User: The target is a virulence factor domain-containing protein from an Actinomycetes bacterium, possibly just one domain of it. The binder is a 69-residue minibinder.

Target: MIRWRDIPAQVIARRGRDTARRLMPESFQEAIDAAAMVAGLTGSDEYAASFRTERRPCGEDLEAEAEAAYQRLLAEWTPEVLRAAVRSGGLREGGAG

Starting binder: GPEAVRRAVSFLLKQVEAWPEGGYYTLEQIASIVRRKLEKYEAAGAADRPALEPVRELAERYERKVAAQ

In silico complex, binder last:
Amino acid sequence: MIRWRDIPAQVIARRGRDTARRLMPESFQEAIDAAAMVAGLTGSDEYAASFRTERRPCGEDLEAEAEAAYQRLLAEWTPEVLRAAVRSGGLREGGAG
Amino acid sequence: GPEAVRRAVSFLLKQVEAWPEGGYYTLEQIASIVRRKLEKYEAAGAADRPALEPVRELAERYERKVAAQ
Repeated sequence: MIRWRDIPAQVIARRGRDTARRLMPESFQEAIDAAAMVAGLTGSDEYAASFRTERRPCGEDLEAEAEAAYQRLLAEWTPEVLRAAVRSGGLREGGAG
Repeated sequence: GPEAVRRAVSFLLKQVEAWPEGGYYTLEQIASIVRRKLEKYEAAGAADRPALEPVRELAERYERKVAAQ
């Protein structure tokens, strides 16, 4: 998965050269934009430096794996959760982890 | 308001400049994101069509890149 700070941007399931991708809905990119403005990370270098790649094991069916992860993220990242992350500058609730 | 749209446009241009080609997004994804943002700004009644011109040019640029691959 690719995220900007804690906000998911895209799911990528990969095996060798094969990939399956799911771009998160437009509301997630809007949240990333707003969070970057809240955090003051609007310079090109600063914005780019906050992207992270998170890797997890996946099964053989890349399209099914990407779709399942996408749906799980949608269920986790409700509009309310997204709005809270925006207020925290792109950090998950409380930033504590 | 019109000032908020201009700030959003300025940031979008910088974001796209910061996205490494072939890194996080494909050319098709970048083209789609930029086109959707342009459509959203137009639908919100951003009366300053000149303020949206850089976004339109950016959308057309990436759409040409997609067509050329």

What is the site like?

Expert: The target's helices present charged E26, E30 and D33 and the largely nonpolar A36, M37, Y47 and A48. Its strands contribute I2, Q10, R21, L23 and F51. The binder meets them with two helices and the loop between. Every structure and binding effect here is a computational judgment, not a measurement.

User: Each round edits the best design so far, the parent. Is Y24P+T26L+Q29F predicted to improve on it?

Expert: No, it is a step backward, with no reliable placement on the target. In the parent, loop residue Y24 rests on target I2 and F51 and hydrogen-bonds through its backbone to Q10. Binder T26 touches target R21, and binder Q29 also bonds to Q10. Proline constrains the backbone and phenylalanine lacks glutamine's amide, so both bonds may suffer.

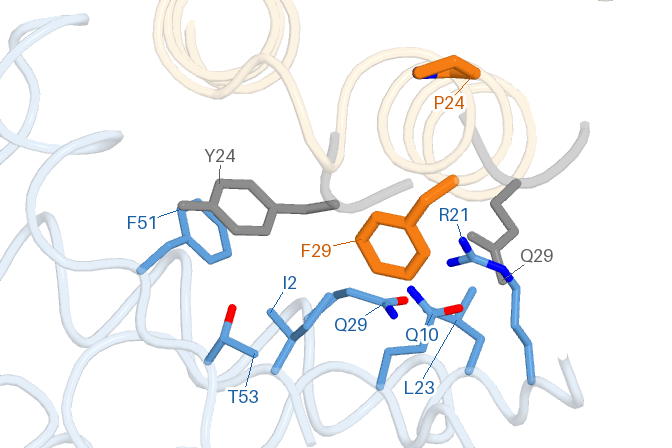
Q29F and Y24P, overlaid on the parent's pose near target I2, Q10 and F51, with old side chains gray, new ones orange and target residues blue. In every panel, a dashed line is a polar contact in that particular model; the discussion ignores those that don't recur across predictions.

User: Does Q15L+Y24M+I33V hold the target more tightly in the model?

Expert: Seemingly not; its predicted grip loosens and its pose is uncertain. Binder Q15, in the first helix, hydrogen-bonds to target D33 and Y47, which leucine's side chain cannot do. Methionine removes the ring at 24, and valine shortens I33, which reaches from the second helix to target L23. Any of these could matter.

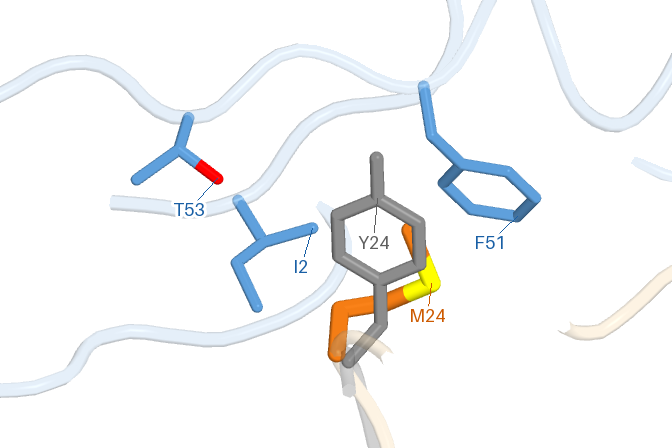
Y24M beside target I2, F51 and T53.

User: Which is predicted to bind more tightly, T26W+I33L+R36N or the parent?

Expert: The parent; the variant finds no dependable pose. Tryptophan may be too bulky where binder T26 meets target R21, and leucine reshapes the side chain facing target L23. Binder R36, in the second helix, only grazes target E26, though asparagine gives up a complementary charge.

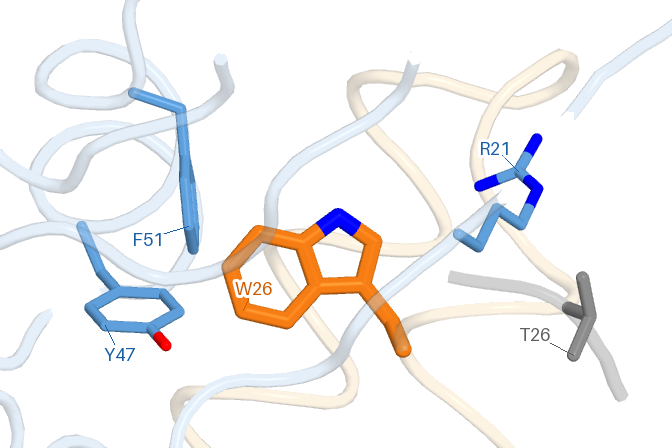
T26W, overlaid on the parent's pose, with target R21, Y47 and F51.

User: Can I order Q15R+A18H+I33V without worrying about losing binding?

Expert: No, binding is expected to drop. Binder A18, in the first helix, sits against target S44, Y47 and A48, where histidine may be too large or polar. Arginine at 15 might seem suited to target D33, but this variant cannot be placed reliably, so nothing supports that pairing.

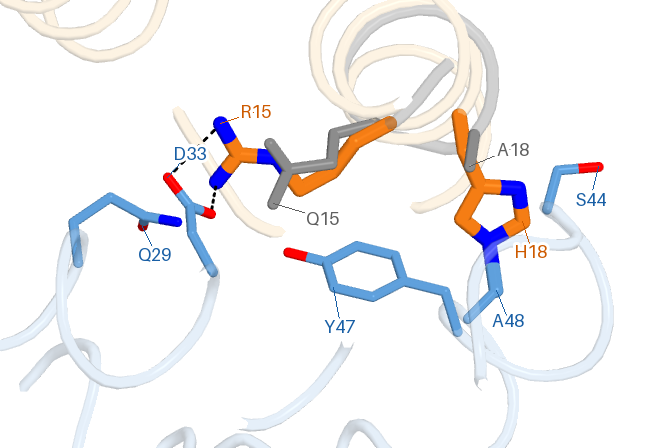
A18H and Q15R near target D33, S44, Y47 and A48.

User: In the model, does Q15A+Q29D+K40R tighten or loosen the complex?

Expert: It loosens the modelled complex and leaves the pose unresolved. Alanine cannot make binder Q15's hydrogen bonds, and aspartate shortens and charges the side chain that bonds to target Q10. Binder K40, in the second helix, forms a salt bridge with target E30. Arginine keeps that charge, but its own effect is hidden here.

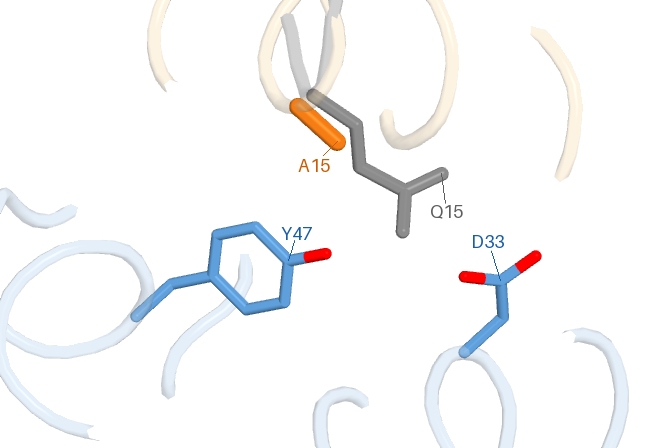
Q15A beside target D33 and Y47.

User: Is Q15R+Y25L+I33L a predicted improvement?

Expert: No, it falls behind, without a trustworthy pose. Binder Y25, in the loop, and I33 both lean on target L23. The leucines remain hydrophobic but change both shapes together, while arginine again replaces the hydrogen-bonding Q15. Their effects cannot be separated.

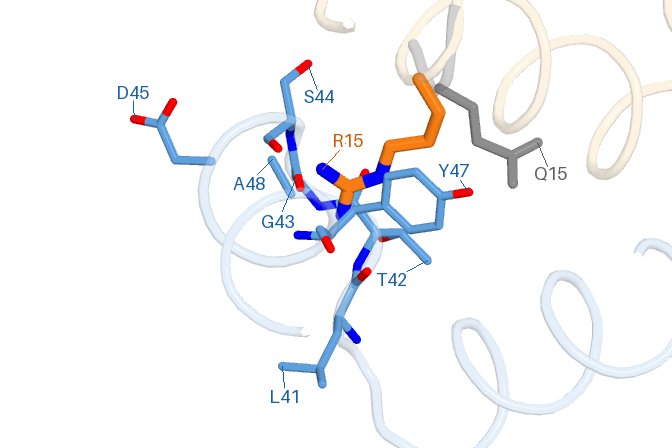
Q15R, overlaid on the parent's pose, near target T42, S44 and Y47.

User: Does the model give Q15Y+Y24I+I33G a firmer hold?

Expert: Seemingly not; the predicted hold weakens and the placement is unclear. Tyrosine may crowd the spot where binder Q15 meets target Y47, and isoleucine takes the ring away from target I2 and F51. Glycine removes the side chain touching target L23 and could destabilize the binder's helix.

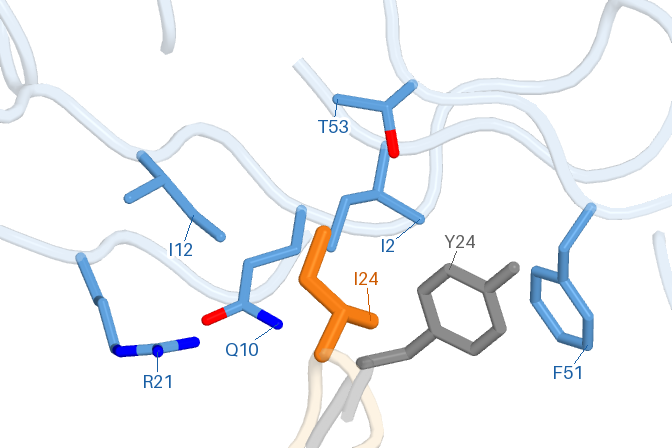
Y24I, overlaid on the parent's pose, near target I2, Q10 and F51.

User: Between A8F+Y24L+Q29H and the parent, which should bind better?

Expert: The predictions favor the parent and cannot settle the variant's position. Binder A8, in the first helix, only brushes target M37, so phenylalanine could either add contact or clash. Leucine is another nonaromatic replacement at 24, and histidine may not reproduce binder Q29's bond to target Q10.

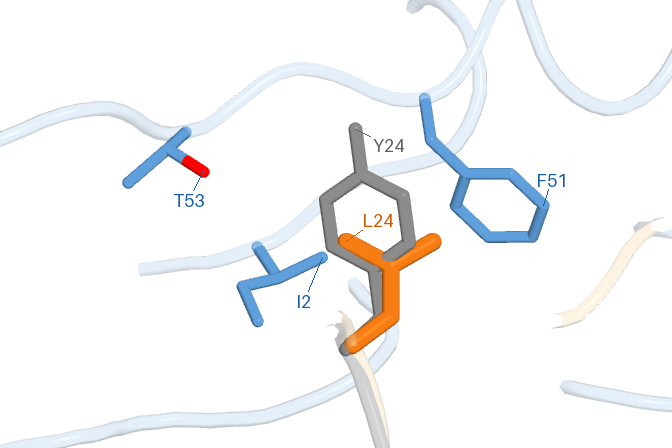
Y24L beside target I2, F51 and T53.

User: Can I order F11H+I33R+K37R and expect to keep binding?

Expert: No, predicted binding drops, with no convincing pose. Binder F11, in the first helix, nestles among target D33, A36, M37, T42 and Y47, a largely nonpolar patch that may suit histidine less. Arginine at 33 puts a charge by target L23. K37R, in the second helix, retains the charge that pairs with target D33.

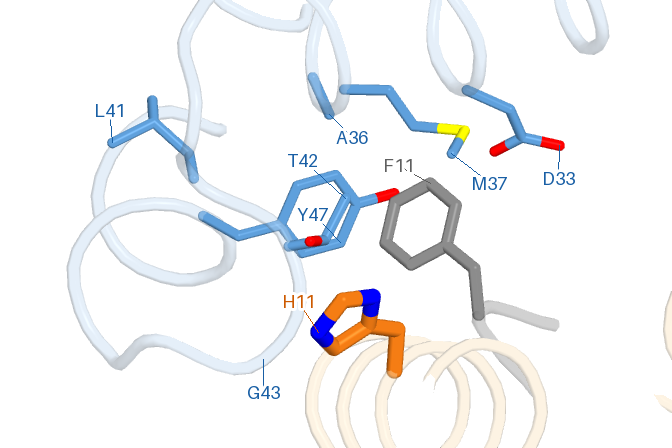
F11H among target D33, A36, M37, T42 and Y47.

User: Does Y25H tighten or loosen the modelled complex?

Expert: It loosens it, and the predicted pose becomes unreliable. Here a single edit is responsible. Binder Y25 lies against target L23, and histidine's smaller, more polar ring probably covers that hydrophobic side chain less well.

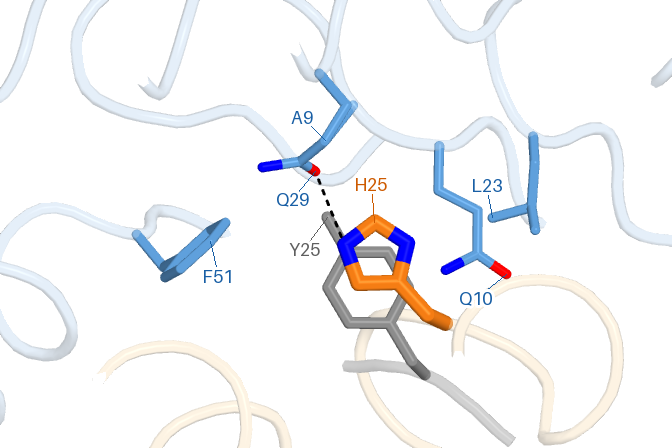
Y25H near target A9, Q10 and L23.

User: Is Q15V+Y25T+I33L predicted to beat the parent?

Expert: No, it does worse and has no firm placement. Valine loses binder Q15's polar tip and is a poorer helix former. Threonine at 25 offers target L23 much less surface, while leucine alters its other neighbor. No single edit can be blamed.

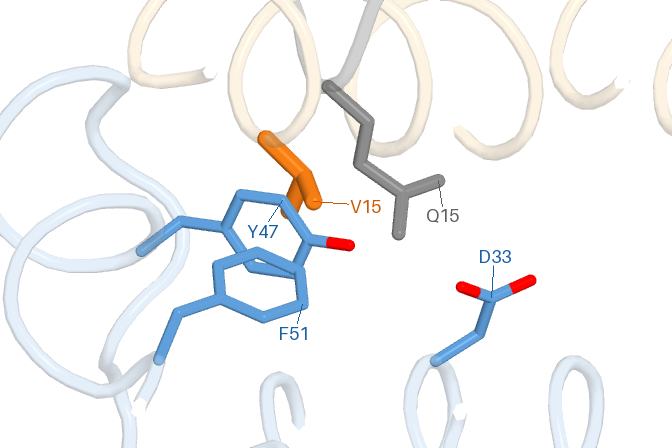
Q15V, overlaid on the parent's pose, with target D33, Y47 and F51.

User: Does Q15E grip more tightly in the model?

Expert: Seemingly yes, so it becomes the parent. Glutamate keeps the contact and hydrogen bond with target Y47 and trades the bond to target D33 for one to target Q29. It also puts a negative charge near D33, and binder W19 no longer lies against Y47. The new bond may outweigh these costs, though the contacts alone do not fully explain the gain.

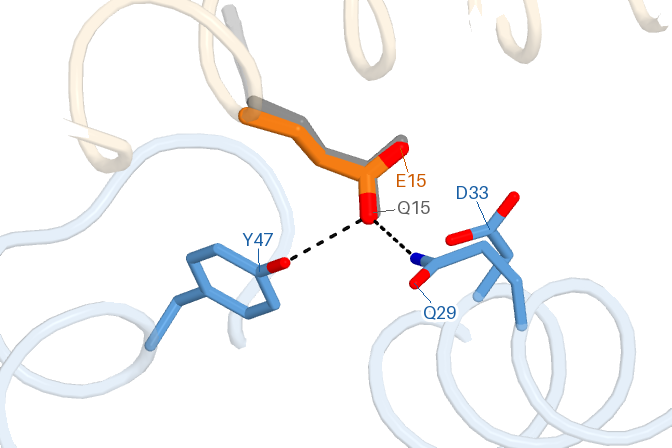
Q15E with target Q29, D33 and Y47.

User: Which is predicted to bind more tightly, A18V+Y24F+K40R or this parent?

Expert: The variant, by a wide margin, and all its edits carry forward. Binder A18 touches only target Y47 in this parent, whereas valine also reaches S44 and A48, plausibly filling the space better. F24 preserves tyrosine's contacts with target I2 and F51 and the backbone bond to Q10, so the hydroxyl looks dispensable. R40 still touches target E30, but the salt bridge to it now comes from binder K37. No edit earns the credit alone.

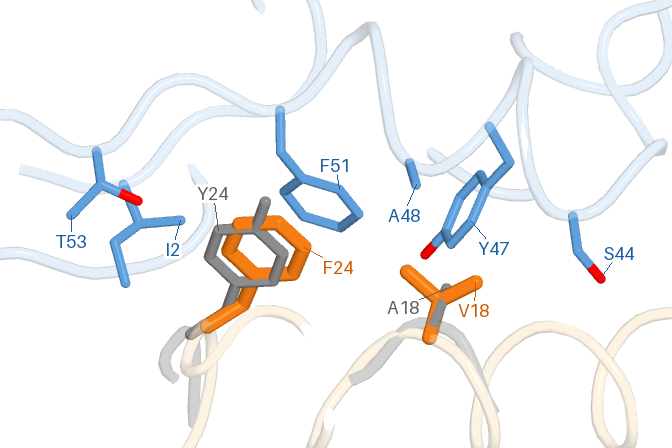
Y24F and A18V with target I2, S44, Y47, A48 and F51.

User: Can I order E15R+V18P+Y25F without risking binding?

Expert: No, predicted binding falls sharply and the pose is lost. Arginine reverses the charge of binder E15, which bonds to target Q29 and Y47. Proline may distort the helix where V18 meets the target. Phenylalanine removes the hydroxyl of binder Y25, which here bonds to target Q29, but the edits cannot be judged separately.

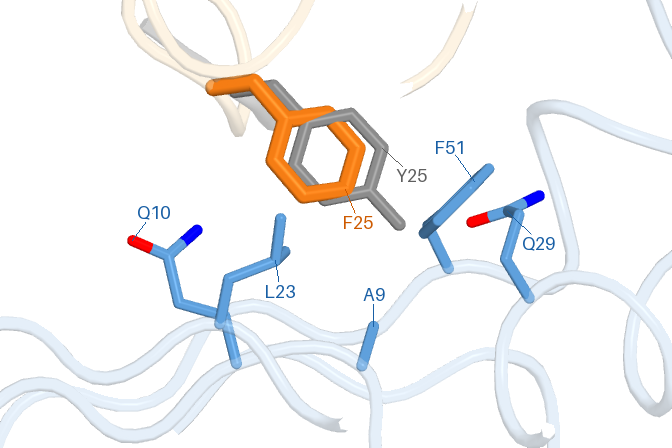
Y25F, overlaid on the parent's pose, near target A9, L23 and Q29.

User: In the model, does P20E+Y25F+E42L tighten or loosen the complex?

Expert: It tightens the modelled complex and becomes the parent. Binder F25 gives up the bond to target Q29, keeps A9 and L23, and adds contact with Q10. Binder V18 now also reaches target F51. Positions 20 and 42, in the binder's first and second helices, make no consistent target contact before or after, so any contribution is probably indirect. Y25F is evidently tolerated, pointing suspicion for the previous round toward E15R or V18P.

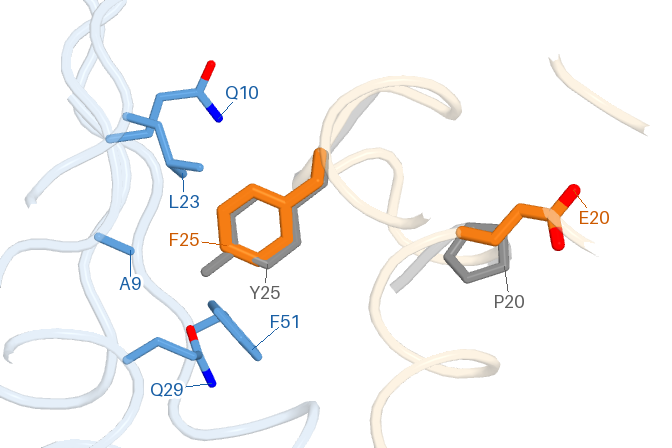
Y25F and P20E, with target A9, Q10, L23 and Q29.

User: Is R40W a predicted improvement?

Expert: No, it is a step backward, and the parent stays. In this parent, binder R40 forms salt bridges with target E26 and E30, while tryptophan makes no lasting contact. Binder K37 also loses its bridge to E30, and binder Q29 replaces I33 against target L23. This acidic patch apparently prefers positive charge to aromatic bulk.

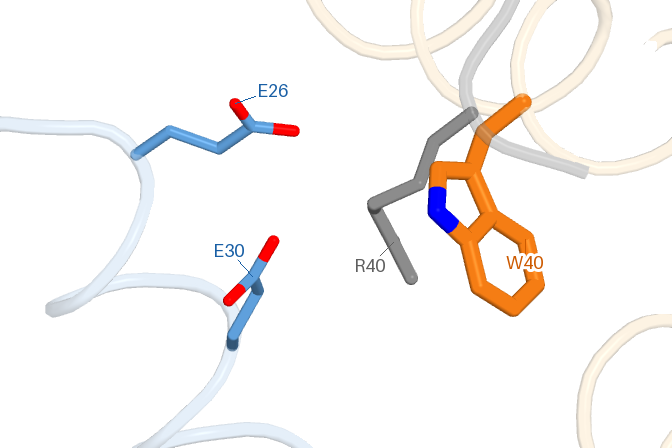
R40W near target E26 and E30.

User: Which design comes out best overall?

Expert: The one carrying Q15E+A18V+P20E+Y24F+Y25F+K40R+E42L. It is predicted to bind far better than the start, with a confidently modelled interface.

Final binder: GPEAVRRAVSFLLKEVEVWEEGGFFTLEQIASIVRRKLERYLAAGAADRPALEPVRELAERYERKVAAQ

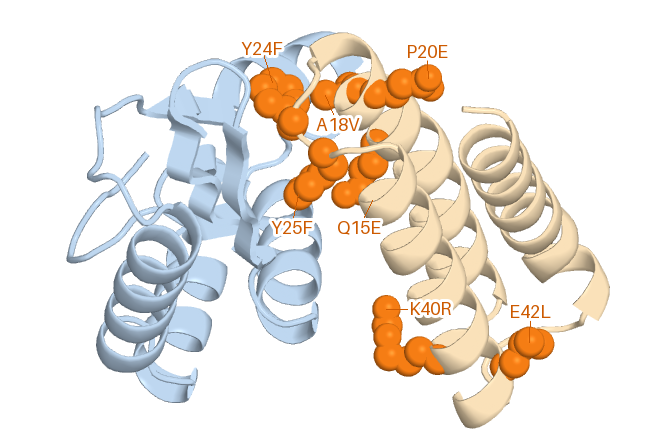
The final complex, with the target pale blue, the binder pale orange and side chains that differ from the start as orange spheres.

User: What does this target want from a binder?

Expert: The predictions favor a hydrophobic core with polar partners around it. On the binder's first helix, that means F11 against target A36, M37 and Y47, compact V18 against S44, Y47, A48 and F51, and W19 touching F51 and bonding to Y47. Glutamate beats glutamine at 15, bonding to target Q29 and Y47.

In the loop, they favor phenylalanine at 24, by target I2 and F51, and at 25, by A9 and L23, with small T26 against R21. On the second helix, binder Q29 bonds to target Q10, hydrophobic I33 covers L23, and positive R36, K37 and R40 meet the acidic E26, E30 and D33.

The clearest things to avoid are histidine at binder position 25 and tryptophan at 40, each predicted to weaken binding alone. Nonaromatic residues at 24, proline at 18, replacements at 33 and anything tried at 15 other than glutamate appear only in losing combinations, so those warnings are less certain.